Student: A surface rich in R and K should attract an acidic binder, but attraction alone does not specify a fit. How can a helical minibinder find one on this HicA family addiction module toxin from Bacteroidales?

The target: MKVLKVKVVMTILEANGWIHVRTRGDHWIYRKEGEARPIPVPGNPNDDLAIGTLKSIFRQAGITDEDLKNY

The starting binder: GQNEEEESEEELEELKEDLKYLREFAEEQEENFRELEAELRALPPGSSPEARRNLEYELRNDKKFIESLKEDIEDWEEELEELQ

A model of the two together, with the target as the first chain:
């Protein structure tokens, strides 16, 4: 897995049913119908997110390696 | 109507609920961090240098993310308590 920009991460979340519902501090809050837990995403779209951060976000969002193959 | 008052109460309750789950999210990230630390410690002597560097990079960035998230949560909790 490679470093991805925040805007790419947001695109992936949205493609998997997550919706930006509000922004709090430096984080964009994403929610998905049927999921109780929000996903916080750092709020600068042009920032790079490190692989560890990406894996944490994607793991929490239930996004699999298969979902990521085209990015 | 009472829609404006209901929206304000919903927004406050959404903030409280967000903080509850974001704290849980941060705790889960700390557990994941500890698992990655154990993986790094358990790397066999013949592991590729790239595998080691990737785990070290993941650990550093997970820690930064966790620290940033926890700082925001603490700030929001303090602001929420002051407003209530």
């Amino acid at each position: 897995m490679k470093v991805l920009k925040v805007k790419v991460v947001m695109t992936i979340l949205e493609a998997n049913g997550w919706i930006h519902v509000r922004t709090r501090g430096d984080h964009w809050i994403y929610r998905k119908e049927g999921e109780a837990r929000p996903i916080p995403v750092p709020g600068n779209p042009n920032d790079d997110l490190a692989i560890g951060t990406l894996k944490s976000i994607f793991r929490q969002a239930g996004i699999t390696d298969e979902d990521l193959k085209n990015y | 109507g009472q829609n404006e008052e209901e929206e304000s109460e919903e927004e406050l309750e959404e903030l409280k609920e967000d903080l509850k789950y974001l704290r849980e999210f941060a705790e889960e990230q700390e557990e994941n961090f500890r698992e990655l630390e154990a993986e790094l410690r358990a790397l066999p002597p013949g592991s590729s240098p790239e595998a080691r560097r990737n785990l070290e990079y993941e650990l550093r960035n997970d820690k930064k993310f966790i620290e940033s998230l926890k700082e925001d949560i603490e700030d929001w909790e303090e602001e929420l308590e002051e407003l209530q």

Tutor: Side chains must match in shape and hydrogen bonding as well as charge. Every structure and binding verdict here is computed, not measured. The starting binder, our first incumbent, has no reliably modelled placement.

Student: How do the binder mutations E to K at position 11 and L to V at 69 look for binding?

Tutor: Unremarkable, with predicted binding unchanged. Reversing a charge in the first helix and shortening a side chain in the second leaves the placement unresolved.

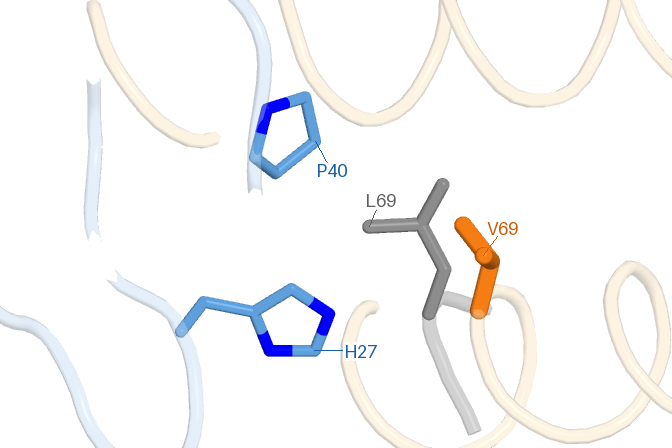
L to V at position 69 with target H27 and P40; close-ups show old side chains gray, new ones orange and target residues blue. In every panel, a dashed line is a polar contact in that particular model; the discussion ignores those that don't recur across predictions.

Student: True or false: E to V at 14 with N to D at 61 would outperform the incumbent.

Tutor: False, they are predicted to tie. One helix loses an acid and the other gains one, without any dependable contacts emerging.

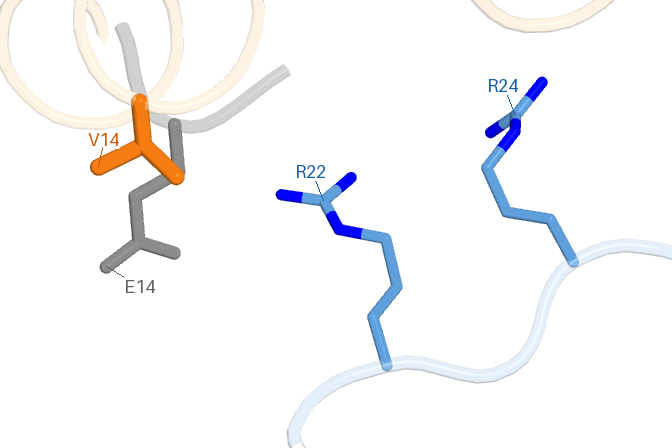
E to V at position 14, with target R22 and R24.

Student: Summarise the consequence of D to Y at 18 with S to G at 68.

Tutor: Reduced predicted binding. Glycine might weaken the second helix, but neither design docks convincingly, so that is conjecture.

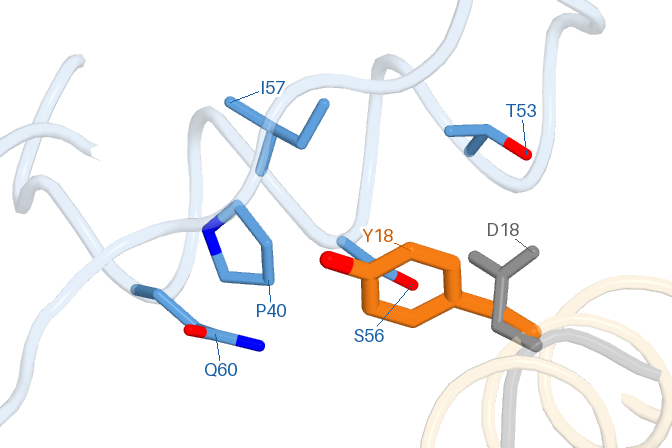
D to Y at position 18, old binder overlaid on the new pose, with target P40, S56, I57 and Q60.

Student: Can E to A at 14 with Y to L at 21 out-bind the incumbent?

Tutor: No, it ties in the prediction. Both first-helix side chains shrink, and the docking stays uncertain.

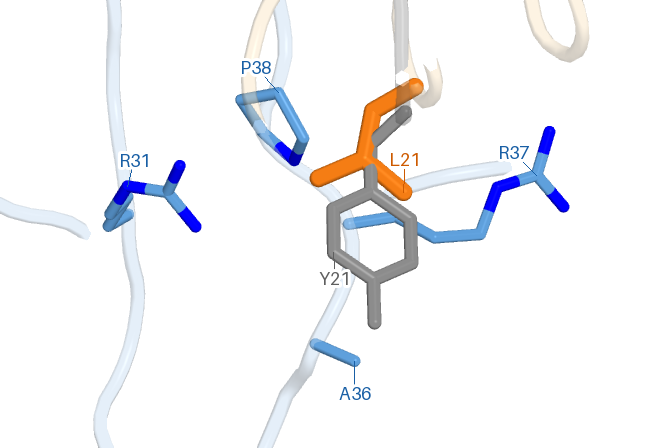
Y to L at position 21, with target R31, A36, R37 and P38.

Student: With E to R at 50 and N to A at 61, does the binder hold on differently?

Tutor: Not really; the modelled hold is as before. The second helix becomes less acidic but finds no definite partner.

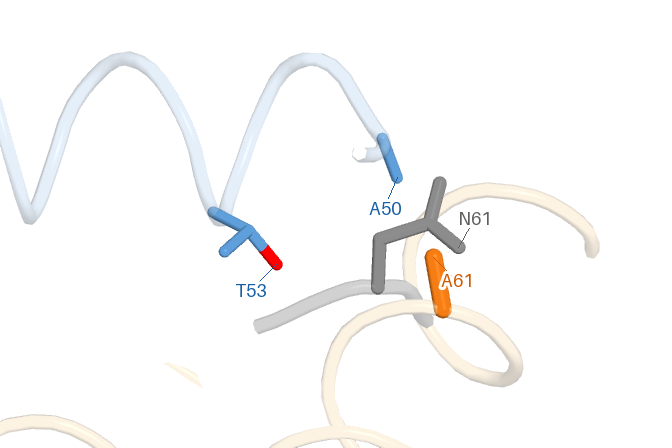
N to A at position 61, with target A50 and T53.

Student: Would E to A at 27 with Y to W at 57 bind less well?

Tutor: Yes, less well, by prediction. One helix loses a charge and the other gains a larger ring, but no trustworthy contacts explain the decline.

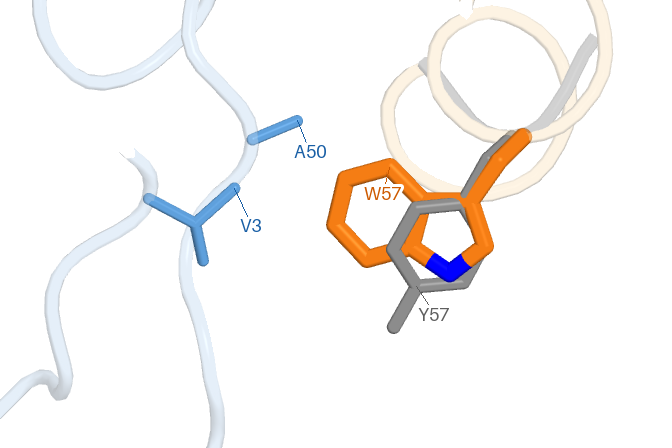
Y to W at position 57, old binder overlaid on the new pose, with target V3 and A50.

Student: How does L to I at 22 with E to Q at 28 look?

Tutor: Predicted binding stays level. These conservative first-helix mutations leave the binder unplaced.

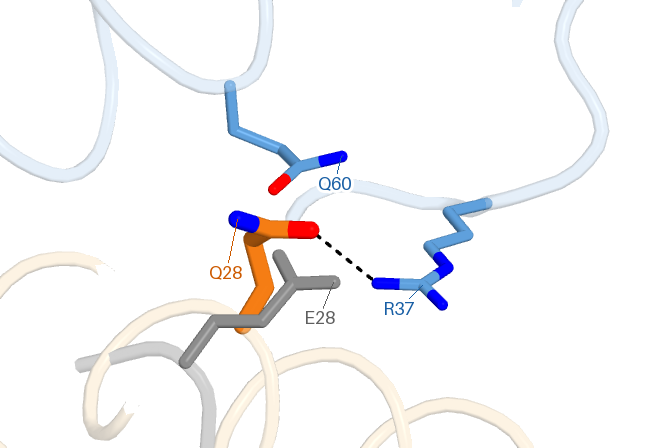
E to Q at position 28, with target R37 and Q60.

Student: True or false: E to Y at 28 with N to D at 61 would beat the incumbent.

Tutor: False, a tie is expected. Contacts do appear, binder Y28 against target R59 and binder D61 against target A50, but they bring no advantage.

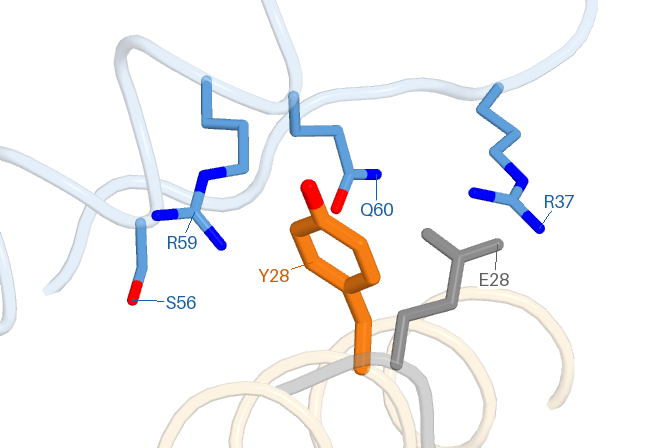
E to Y at position 28, with target R37, S56, R59 and Q60.

Student: What follows from E to F at 28 with Q to I at 29?

Tutor: Weaker predicted binding. Two polar neighbours in the first helix turn hydrophobic, with no credible interface to show why that hurts.

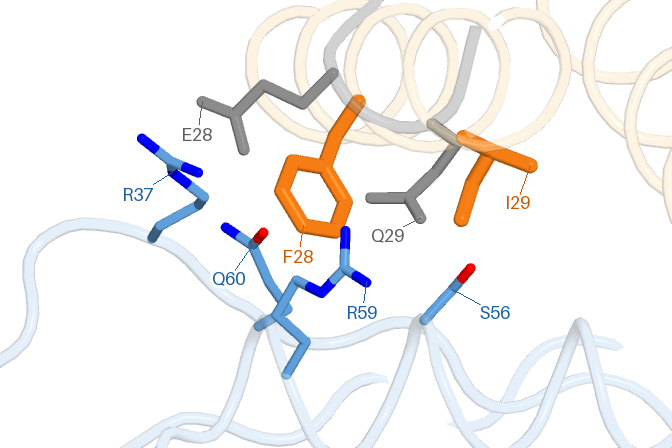
E to F at position 28 and Q to I at 29, with target R37, S56, R59 and Q60.

Student: Can E to D at 14 alone out-bind the incumbent?

Tutor: No, the computed result is a tie. The acid shortens, and the placement remains unsettled.

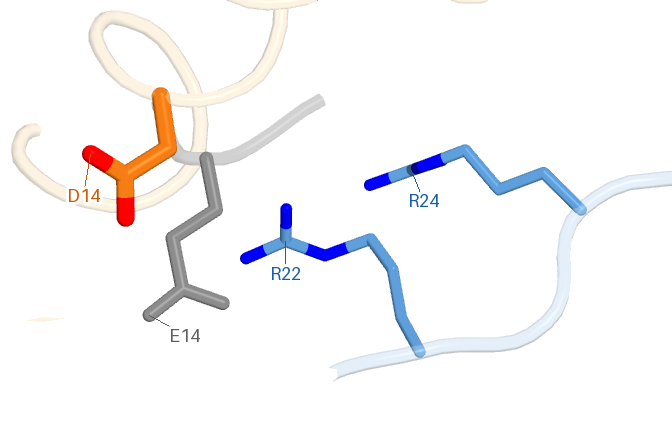
E to D at position 14, with target R22 and R24.

Student: Does E to W at 14 with D to Y at 72 change the hold?

Tutor: Yes, the modelled hold weakens. Trading two acids for aromatics may reduce attraction to this basic target, though there are no firm contacts to check.

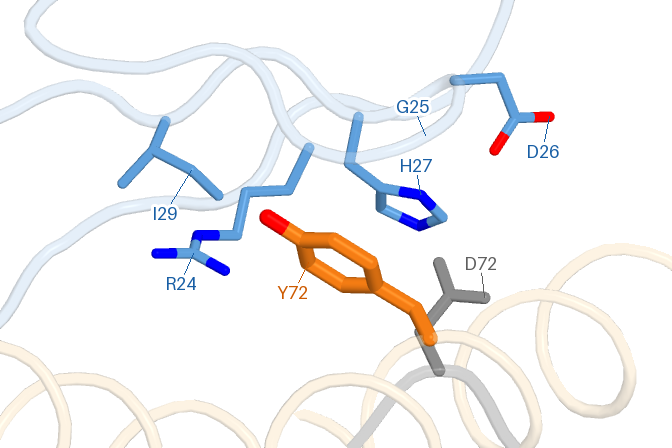
D to Y at position 72, with target R24, G25, D26, H27 and I29.

Student: Would L to Q at 15 bind less well?

Tutor: No, it is predicted to bind far better, and becomes the incumbent. The binder now has a defined placement, with both helices engaged. Yet its Q15, in the first helix, only grazes target R22, too little to explain the gain. Perhaps a polar amide suits this charged neighbourhood better than leucine, or leucine favoured competing arrangements.

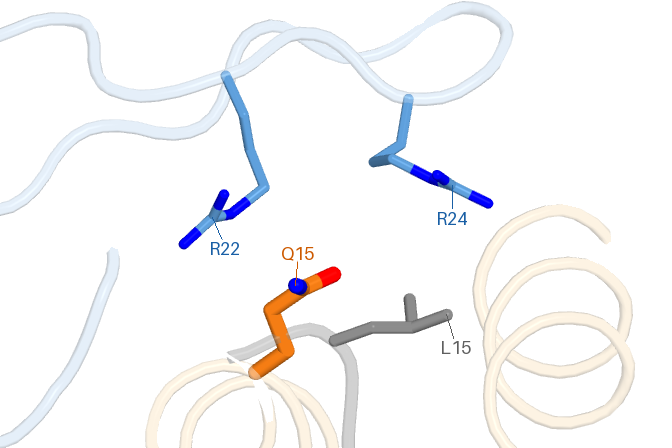
L to Q at position 15, with target R22 and R24.

Student: How does Y to W at 57 with E to Q at 58 look?

Tutor: Promising: predicted binding improves, and both are kept. In the second helix, Y57 has no lasting partner, whereas W57 lies against target V3, D48 and A50. Like E58, Q58 touches target A50 and I51 and hydrogen-bonds to the I51 backbone, though the bond to G52 goes. Binder N61 gains backbone bonds to target D48 and A50, and binder D62 to target G52.

The broader ring may help seat the helix, but the mutations share the credit. W57 also appears in an earlier losing pair, so context seems to matter.

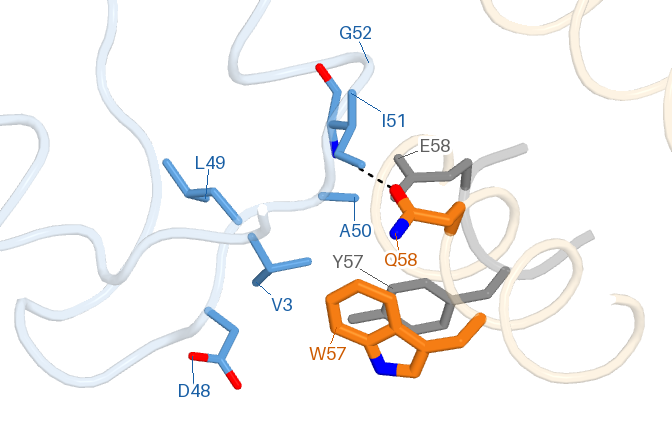
Y to W at position 57 and E to Q at 58, with target V3, D48, A50, I51 and G52.

Student: True or false: D to R at 72 with E to A at 79 would outperform the incumbent.

Tutor: False, it is predicted to do far worse. In the incumbent's second helix, D72 rests on target G25 and hydrogen-bonds to H27 and the D26 backbone, while binder E79 forms a salt bridge with target R24. After the mutations, the defined placement dissolves. Removing two acids and adding a positive charge beside this basic patch plausibly explains it.

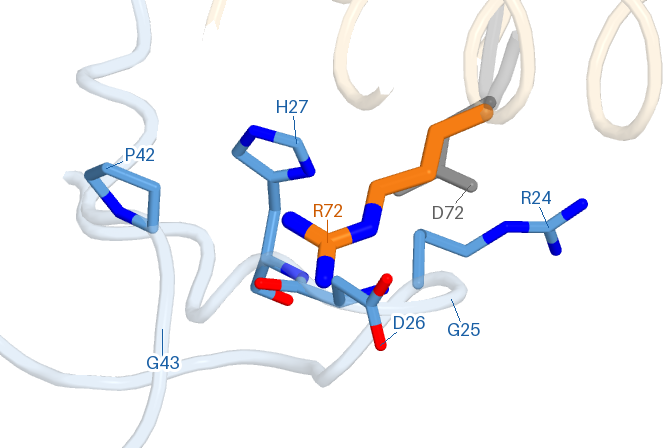
D to R at position 72, variant overlaid on the earlier pose, with target R24, G25, D26 and H27.

Student: Summarise E to D at 14 with L to F at 69.

Tutor: Reduced predicted binding. Binder E14 forms salt bridges with target R22 and R31; D14 keeps neither, probably for lack of reach. Binder D18 also loses its bridge to R22. F69 meets the same target residues as L69, H27 and P40. The earlier tie for D14 comes from a binder with no settled interface to lose, so it does not clear that mutation here.

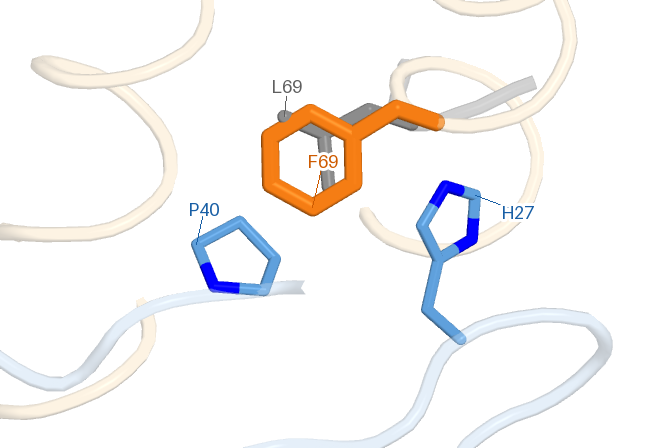
L to F at position 69, with target H27 and P40.

Student: Can D to F at 72 with E to I at 79 out-bind the incumbent?

Tutor: No, it is expected to fall short. F72 leans on target R24, H27 and I29 but cannot make the aspartate's hydrogen bonds. I79 loses the bridge to target R24, and binder E14 its bridge to target R31. Hydrophobic contact apparently cannot repay those polar losses.

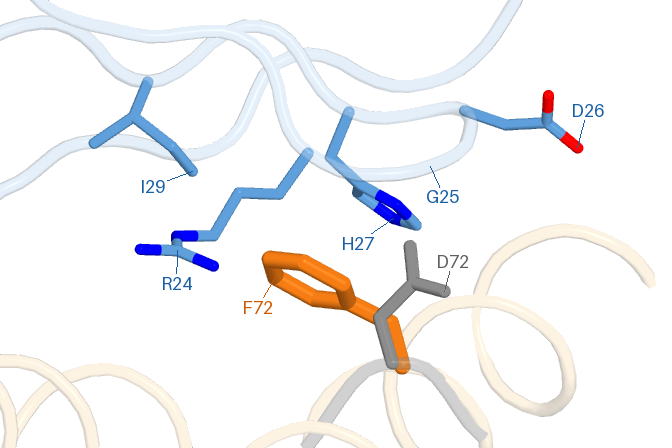
D to F at position 72, with target R24, H27 and I29.

Student: With Y to H at 21 and E to G at 28, does the hold differ?

Tutor: Yes, it holds better in the model, and both first-helix mutations carry forward. The smaller H21 keeps tyrosine's contacts with target R37 and P38 but drops A36. G28 gives up a salt bridge with target R59 and merely brushes S56, and binder E14 loses its bridge to target R31. These losses do not explain the gain; smaller side chains might let the helix settle better.

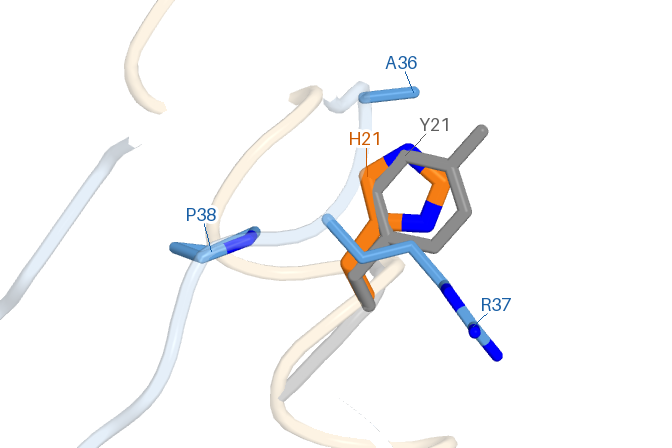
Y to H at position 21, with target A36, R37 and P38.

Student: Would N to D at 32 with F to Y at 65 bind less well?

Tutor: No, predicted binding is better, making this the incumbent. In the first helix, N32 hydrogen-bonds to target S56 and the G52 backbone; D32 instead pairs with R59, the charge that binder E28 used to engage. In the second, Y65 keeps phenylalanine's contacts with target P42 and L49 and adds G43. Binder S68 also gains a hydrogen bond to target D26. Either mutation could be responsible.

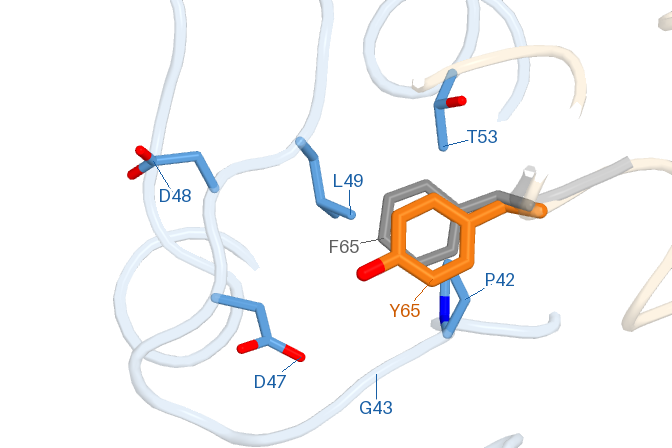
F to Y at position 65, with target P42, G43 and L49.

Student: Which design comes out best overall?

Tutor: That last one, with a confident modelled interface and far better predicted binding than the start. It carries Q15, H21, G28, D32, W57, Q58 and Y65.

Its sequence: GQNEEEESEEELEEQKEDLKHLREFAEGQEEDFRELEAELRALPPGSSPEARRNLEWQLRNDKKYIESLKEDIEDWEEELEELQ

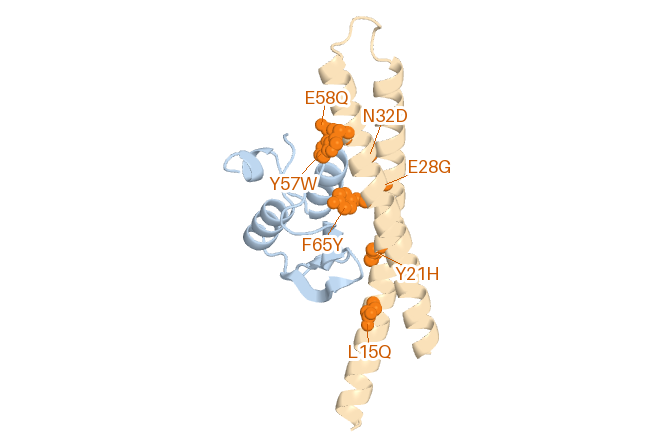
The final complex, target pale blue and binder pale orange, with side chains that differ from the start as orange spheres.

Student: So what does this target want?

Tutor: The predictions favour hydrophobic packing bordered by well-placed acids. Binder L22, F25, Y65 and L69 cover the target's P38, P40, P42 and their surroundings, while binder W57 lies on target V3 and A50, and W76 on target R22 and R24. Binder E14 and D18 pair with target R31, D32 with R59, and E79 with R24. Polar side chains at binder positions 58, 61, 62 and 72 hydrogen-bond to the target's backbone.

Glutamine over leucine at binder position 15 is the one gain traced to a single mutation; smaller residues at 21 and 28 are favoured as a pair. The predictions argue against replacing the acids at 72 and 79 with basic or hydrophobic residues and, more tentatively, against shortening E14 once the binder is docked.